The target was a DUF458 domain-containing protein from Bacillales.

Target sequence: MQFYHPRTGRISLDQIISDIYAFIEQDRNAVYKMVIGTDSQTNHKETLFVTAIILHRVGKGALFYYSKKRSRPLLDLRFRIYKETEYSLDLMERLKEKGFLGASLELPVEVHLDVGRQGETRKLIQEVVGWVTAVGYTAKIKPDAYAASSVADRFTK

Starting binder sequence: QPDEKVFTPKELIEFILALIEELENSDDPDNEELMAGIILGFMALNFMTGVEDSNAEQLRELENQ

Co-folded model of the target and the binder:
Amino acid sequence: MQFYHPRTGRISLDQIISDIYAFIEQDRNAVYKMVIGTDSQTNHKETLFVTAIILHRVGKGALFYYSKKRSRPLLDLRFRIYKETEYSLDLMERLKEKGFLGASLELPVEVHLDVGRQGETRKLIQEVVGWVTAVGYTAKIKPDAYAASSVADRFTK
Amino acid sequence: QPDEKVFTPKELIEFILALIEELENSDDPDNEELMAGIILGFMALNFMTGVEDSNAEQLRELENQ
Repeated sequence: MQFYHPRTGRISLDQIISDIYAFIEQDRNAVYKMVIGTDSQTNHKETLFVTAIILHRVGKGALFYYSKKRSRPLLDLRFRIYKETEYSLDLMERLKEKGFLGASLELPVEVHLDVGRQGETRKLIQEVVGWVTAVGYTAKIKPDAYAASSVADRFTK
Repeated sequence: QPDEKVFTPKELIEFILALIEELENSDDPDNEELMAGIILGFMALNFMTGVEDSNAEQLRELENQ
């Protein structure tokens, strides 16, 4: 899996982890939150998935990195939501394998699920939230983080 | 120490707007690199702006449902 920083280009997962440690060391008294999430866009040629690692120093700034995955156009909302959840959990597991997650840093890590705004059934929402929590991670659905989403809707539709 | 890697909310908005302008001027309106950057930018902006100040009101409204 290849990762990128939007300004500096290609980066390894080990280097991302190193960057996160360095960022926290710059101000250990600040409040940090980390998000793993996947969003997608579908057109007539493909579905593009973007899985992000975002480390926020609350009230200050953020680091963010991503990976990309392309597939044939996936028009089925249920299948897209499952793939988004899968890709986020795969990244969480990769971080866990590197000894990164949560406990050693006292860093809250959340998995953000892009559900609840496109007519998803309660059953689908419960399934993917249940999946994330059953694996042992904190799940958040998009309405909790949505102040910027009206801006996003203007540019992504 | 990657200061060039850190985004403030203002810098993130400027970054997103620059990518949108570049895509509008591009020969390829489906440019994957530009689209991925735009998607990422909005994910980050949504997280940064929704965490503290706006979420308190939204959480209160959800609790009242």

All structures and binding outcomes described here were computed rather than measured.

## Variant 1: M43H

M43H on the target: a predicted impairment. Binder Met43, in helix 2, had lain against target strand residues Gly37, Thr38, Asp39 and Ala52. A rigid, polar histidine may suit this surface less well than a flexible, nonpolar chain, but the variant could not be placed reliably. The starting design remained the parent sequence.

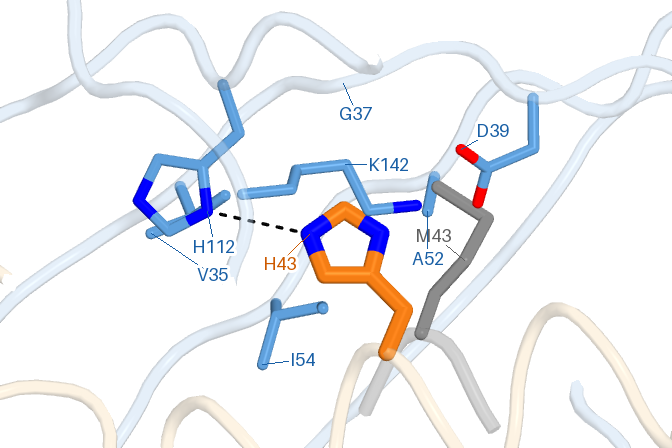
M43H near target Gly37, Asp39 and Ala52, with the old side chain in gray, the new one in orange and target residues in blue. These views use one predicted model apiece and draw its polar contacts as dashes; the text counts only contacts that most of the models share.

## Variant 2: D30E/L62N

For D30E/L62N, the predicted binding verdict was neutral. In a binder loop, Glu30 preserved the charge of Asp30 and its hydrogen bond to target Asn43. Binder position 62, in helix 3, had no consistent partner before or after. Neither mutation was kept.

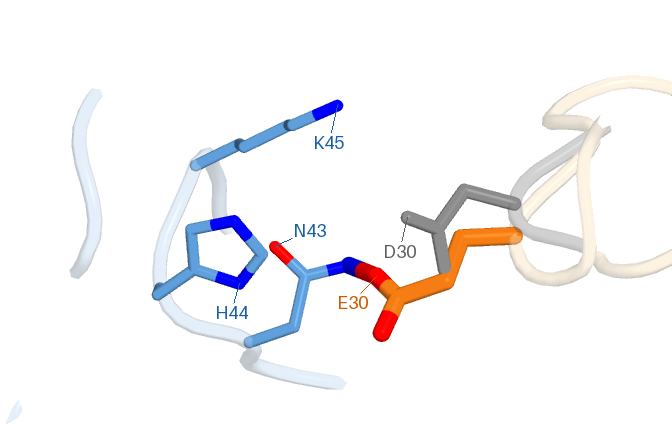
D30E beside target Asn43, His44 and Lys45.

## Variant 3: F47V

The F47V variant was predicted to bind far more avidly than the parent sequence, and replaced it. In binder helix 2, valine retained the phenylalanine's contacts with target Val35, Ile54 and His56 while giving up Lys33 and His112. Elsewhere, binder Phe42 reached target Ala147, binder Val51 gained a backbone hydrogen bond to target Lys142, and binder Glu52 formed a salt bridge with target Lys33. The smaller hydrophobic side chain probably let neighboring residues settle closer.

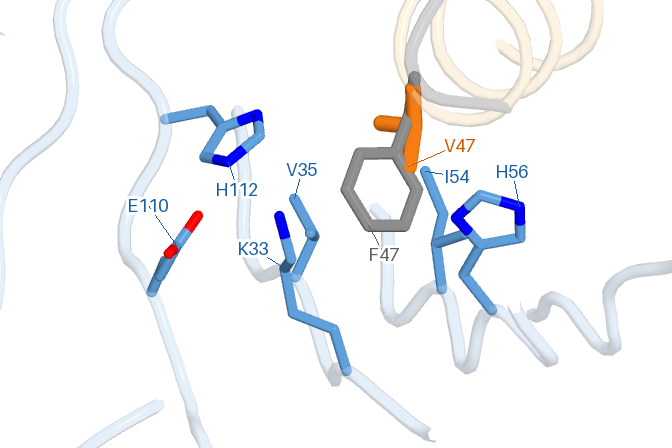
F47V among target Lys33, Val35, Ile54, His56 and His112.

## Variant 4: E63Q

E63Q on the target: no predicted gain or loss. Binder Glu63, in helix 3, had formed a salt bridge with target Arg122, whereas uncharged glutamine found no lasting partner. The contacts gained alongside F47V also disappeared, so they alone may not explain its benefit. Glu63 was retained.

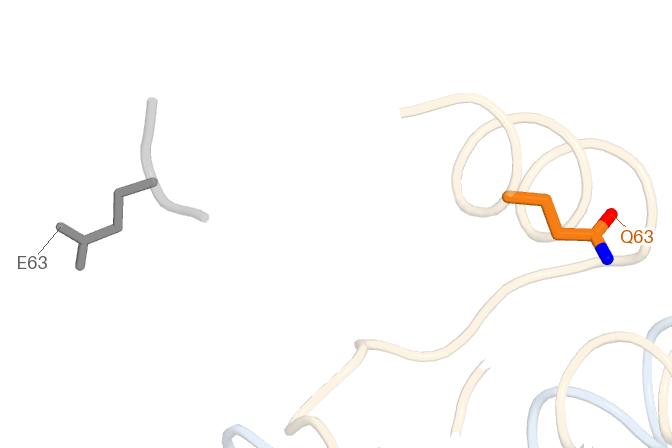
E63Q, with the old binder superimposed on the new pose and no target residue near enough to draw.

## Variant 5: L40A/S54K

For L40A/S54K, the predicted binding verdict was favorable, and both mutations entered the parent sequence. In binder helix 2, Ala40 kept the leucine's contacts with target Phe64 and Tyr66 but lost Pro6. Binder loop residue Ser54 had grazed target Lys140, while Lys54 made no persistent contact. Binder Ala36 and Ala44 newly reached target Tyr66 and Ile54, respectively, although binder Ile39 and Phe42 lost contacts. Less bulk may have let the helix reseat, but neither mutation was tested alone.

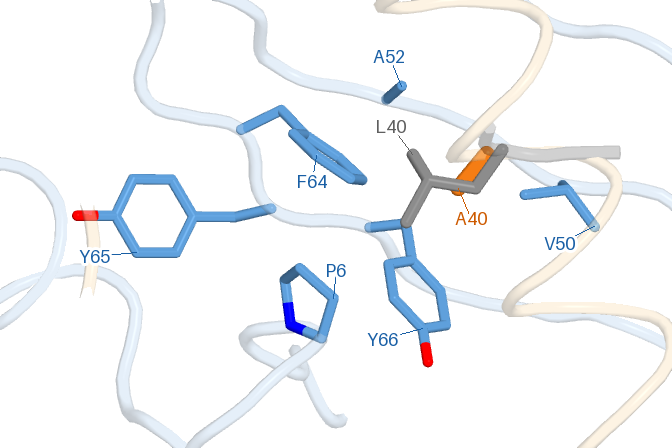
L40A facing target Pro6, Phe64 and Tyr66.

## Variant 6: F42I

The F42I variant was expected to bind about as well as the parent sequence, and was not adopted. Binder Phe42, in helix 2, had rested against target Ala148, Val151 and Ala152. Isoleucine held none of these contacts, suggesting that they contributed little.

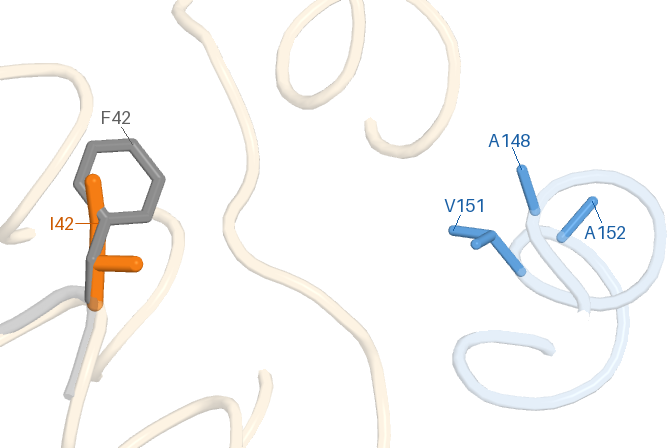
F42I near target Ala148, Val151 and Ala152.

## Variant 7: L62Y

L62Y on the target: a predicted tie. Binder Leu62 had touched target Ile125, whereas the larger tyrosine found no stable partner. As with the earlier asparagine, this helix 3 position appeared to matter little, and leucine stayed.

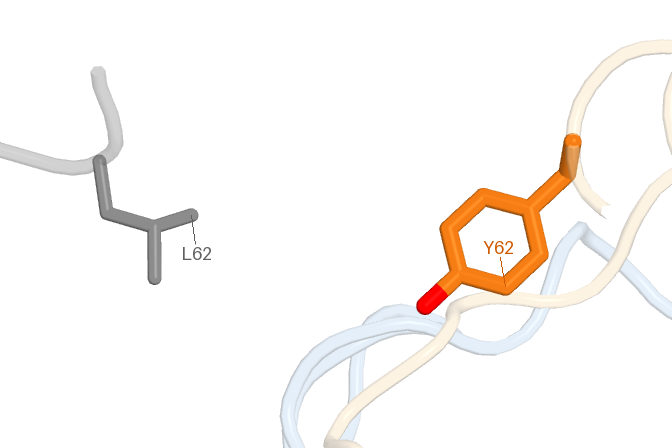
L62Y, with the old binder overlaid on the new pose and no target residue within drawing range.

## Variant 8: A44Y

For A44Y, the predicted binding verdict was strongly unfavorable, and alanine was retained. Binder Ala44, in helix 2, had faced target Ile54 and Phe64. Tyrosine kept these neighbors and hydrogen-bonded to the backbone of target Ala62, but binder Val6, Met35 and Ala36 lost contact with target Leu63, Gln41 and Tyr66, respectively. The ring may have wedged the helix away from the target's strands.

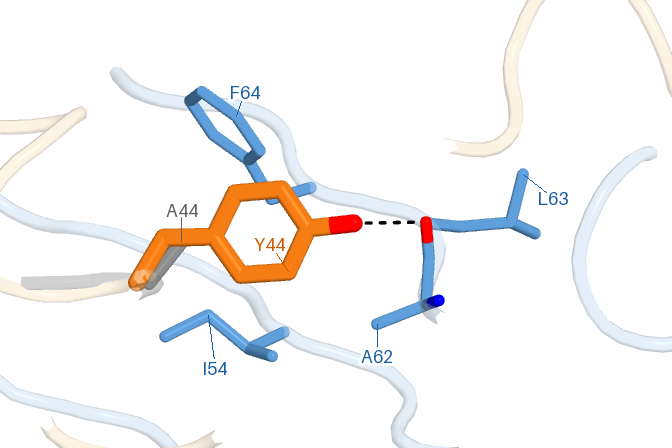
A44Y against target Ile54, Ala62 and Phe64.

## Variant 9: D53V

The D53V variant was predicted to bind more avidly than the parent sequence, and was carried forward. Neither aspartate nor valine at this binder loop position touched the target consistently, so direct contacts did not explain the gain. The pose shifted, possibly because losing a charge or adding a branched side chain altered the loop.

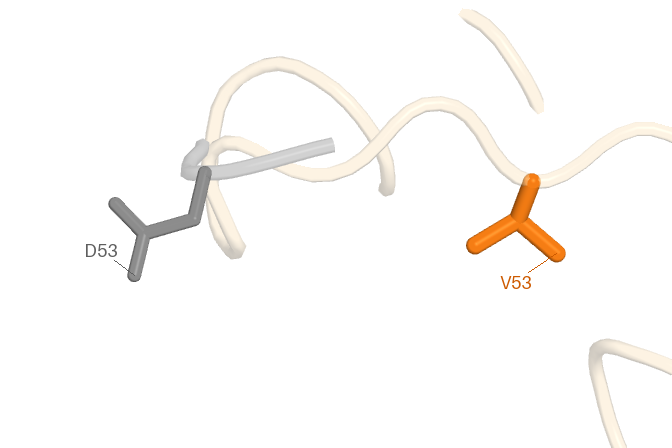
D53V, with the old binder superimposed on the new pose and no target residue close enough to show.

## Variant 10: L23W

L23W on the target: no clear predicted change. In binder helix 1, both leucine and tryptophan met target Phe155. The larger ring apparently offered no advantage, despite additions elsewhere such as a salt bridge from binder Asp30 to target Lys45. Leu23 was kept.

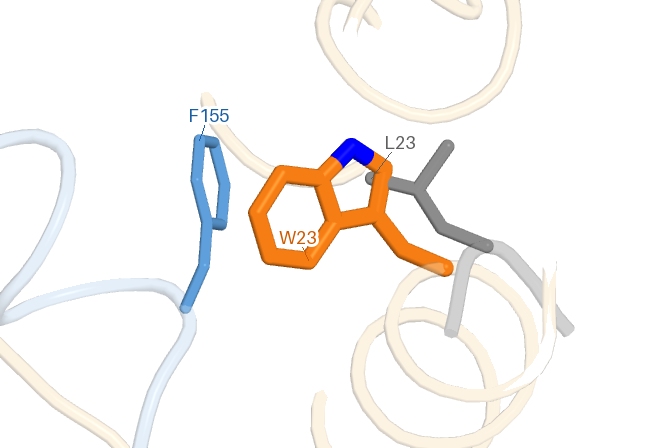
L23W beside target Phe155.

## Variant 11: D3S

For D3S, the computed binding verdict was neutral. Asp3, in the binder's N-terminal loop, had only brushed target Gln26, and serine only brushed target Arg7. Charge seemed unimportant at this peripheral site, and the parent sequence stood.

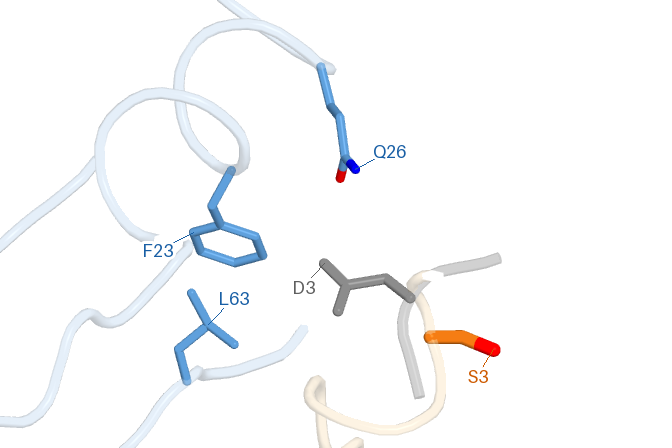
D3S near target Phe23, Gln26 and Leu63.

## Variant 12: F15W/G41L

The F15W/G41L variant was predicted to bind less avidly than the parent sequence, and was dropped. In binder helix 1, Trp15 added target Arg7 to the existing Pro6 contact. In helix 2, Leu41 pressed against target Pro6 and Phe64, where glycine had merely skimmed Phe64. However, binder Lys5 and Val6 lost their backbone hydrogen bonds to target His5 and Arg7. Added bulk may have displaced the N-terminal loop, although neither mutation could be singled out.

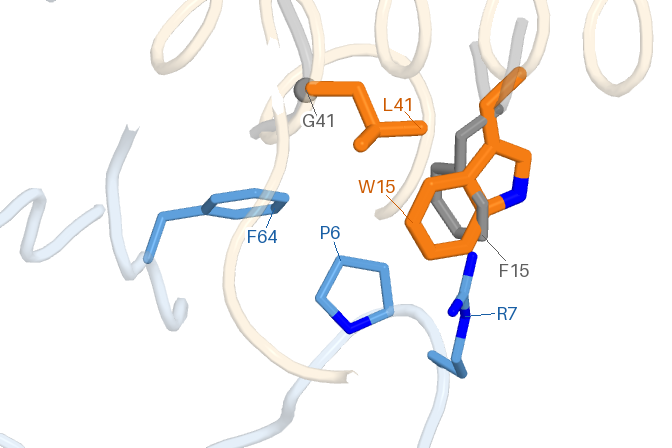
F15W/G41L around target Pro6, Arg7 and Phe64.

## Variant 13: K5L/E33K

K5L/E33K on the target: a predicted tie. Binder Leu5 lost the lysine's salt bridge with target Asp19 and its contact with Thr8, but kept the backbone hydrogen bond to target His5, which may matter more. Binder position 33, in helix 2, scarcely reached the target with either charge. Neither mutation was adopted.

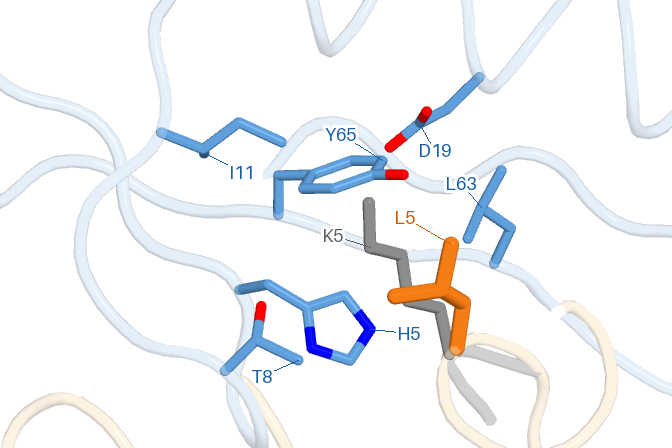
K5L near target His5, Thr8 and Asp19.

## Variant 14: E4W

For E4W, the predicted binding verdict was neutral, and glutamate stayed. At this binder loop position, both residues touched target Thr8 and made a backbone hydrogen bond to target Arg7, an interaction that need not depend on the side chain.

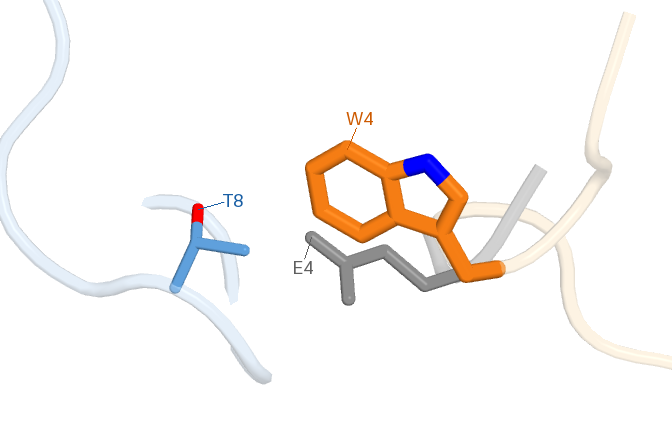
E4W beside target Thr8.

## Variant 15: A36G

The A36G variant was expected to bind about as well as the parent sequence. Removing the methyl group in binder helix 2 loosened contacts with target Tyr66 and Lys68. A new backbone hydrogen bond from binder Gly37 to target Tyr66 may have compensated. Ala36 was retained.

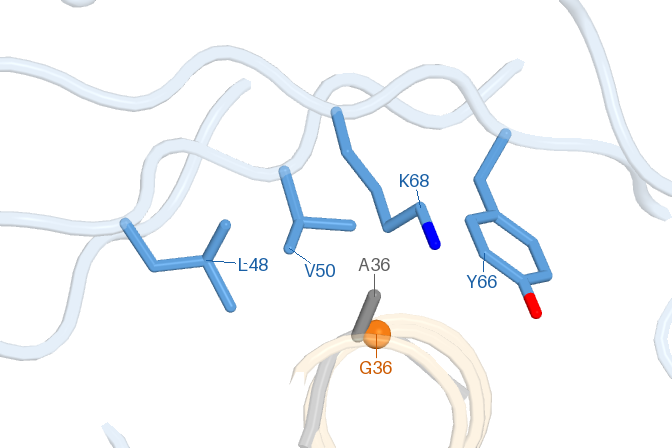
A36G among target Leu48, Val50, Tyr66 and Lys68.

## Variant 16: M43L

M43L on the target: no predicted gain or loss. Binder Leu43 kept the methionine's contacts with target Asp39 and Ala52 but no longer reached Gly37, Thr38 or Ala147. Together with the histidine result in an earlier parent sequence, this suggested that aliphatic character mattered more than reach. Methionine stayed.

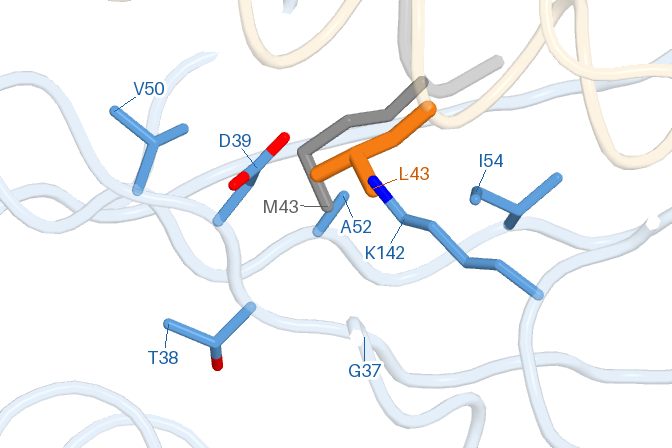
M43L near target Gly37, Thr38, Asp39 and Ala52.

## Variant 17: F42L

For F42L, the computed binding verdict was neutral. Binder position 42 traded target Val151 for Phe155, while binder Ile38 made the opposite exchange. Like isoleucine before it, leucine pointed to a site that did not require an aromatic ring. The parent sequence was unchanged.

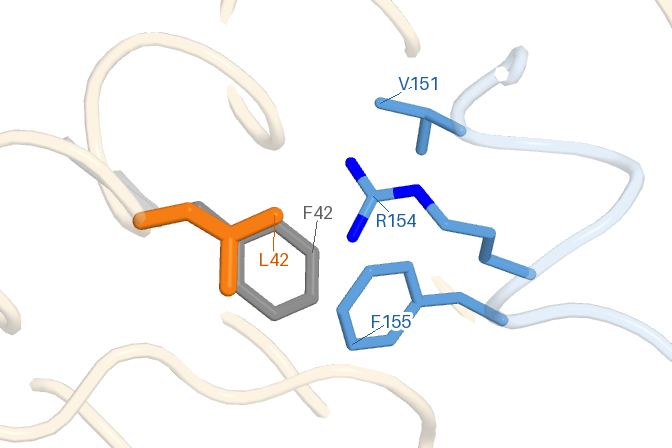
F42L beside target Val151, Arg154 and Phe155.

## Variant 18: A44L

The A44L variant was predicted to bind less avidly than the parent sequence, and was not kept. Binder Leu44 added target Ala62 to the alanine's contacts with Ile54 and Phe64. Since leucine was detrimental and the larger tyrosine much more so, space here was probably limited.

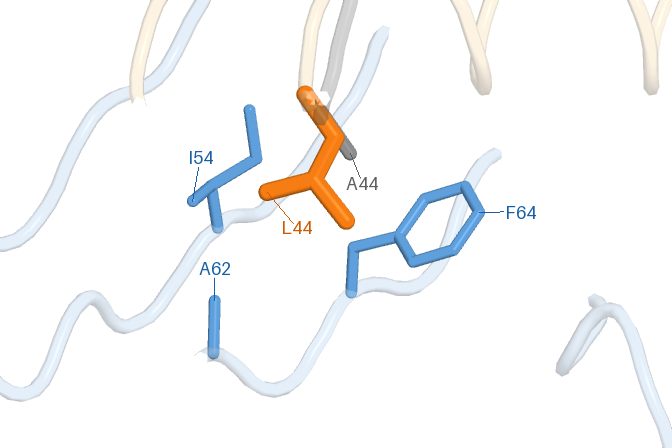
A44L against target Ile54, Ala62 and Phe64.

## Best design and interface preferences

The best design carried F47V/L40A/S54K/D53V and was predicted to bind far better than the starting design, with a confidently modelled interface.

Final binder sequence: QPDEKVFTPKELIEFILALIEELENSDDPDNEELMAGIIAGFMALNVMTGVEVKNAEQLRELENQ

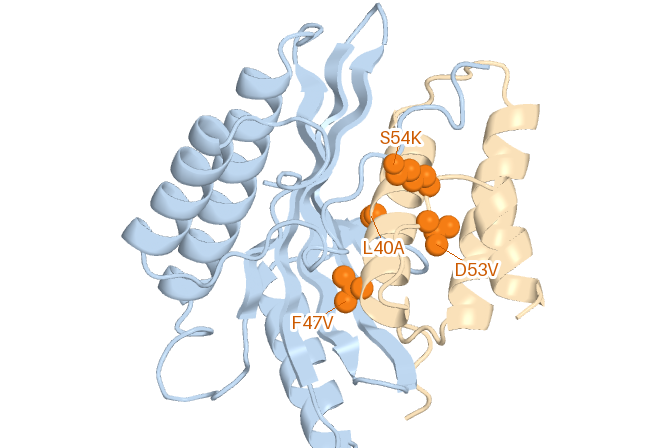
The final complex, with the target in pale blue, the binder in pale orange and side chains that differ from the start as orange spheres.

The predictions favored a binder whose helix 2 laid compact, nonpolar side chains on the target's strands. This meant valine rather than phenylalanine at position 47, against target Val35, Ile54 and His56; alanine at 44, against target Ile54 and Phe64; and methionine or leucine at 43, over target Asp39 and Ala52. Binder Ala40, facing target Phe64 and Tyr66, was favored together with Lys54, and Val53 helped without consistent direct contact.

The binder's N-terminal loop, at positions 4 to 7, supplied backbone hydrogen bonds to target His5, Arg7 and Ala62, and tolerated new side chains at 4 and 5. Binder Val6, Phe7, Ile39 and Met48 added nonpolar contacts, and Glu32 formed salt bridges with target Lys68 and Arg70, although none of these was varied. Substitutions at binder positions 3, 23, 30, 33, 36, 42, 62 and 63 made little predicted difference. The predictions argued against histidine at 43, bulky residues at 44, and enlarging 15 and 41 together, even where the added bulk created new contacts.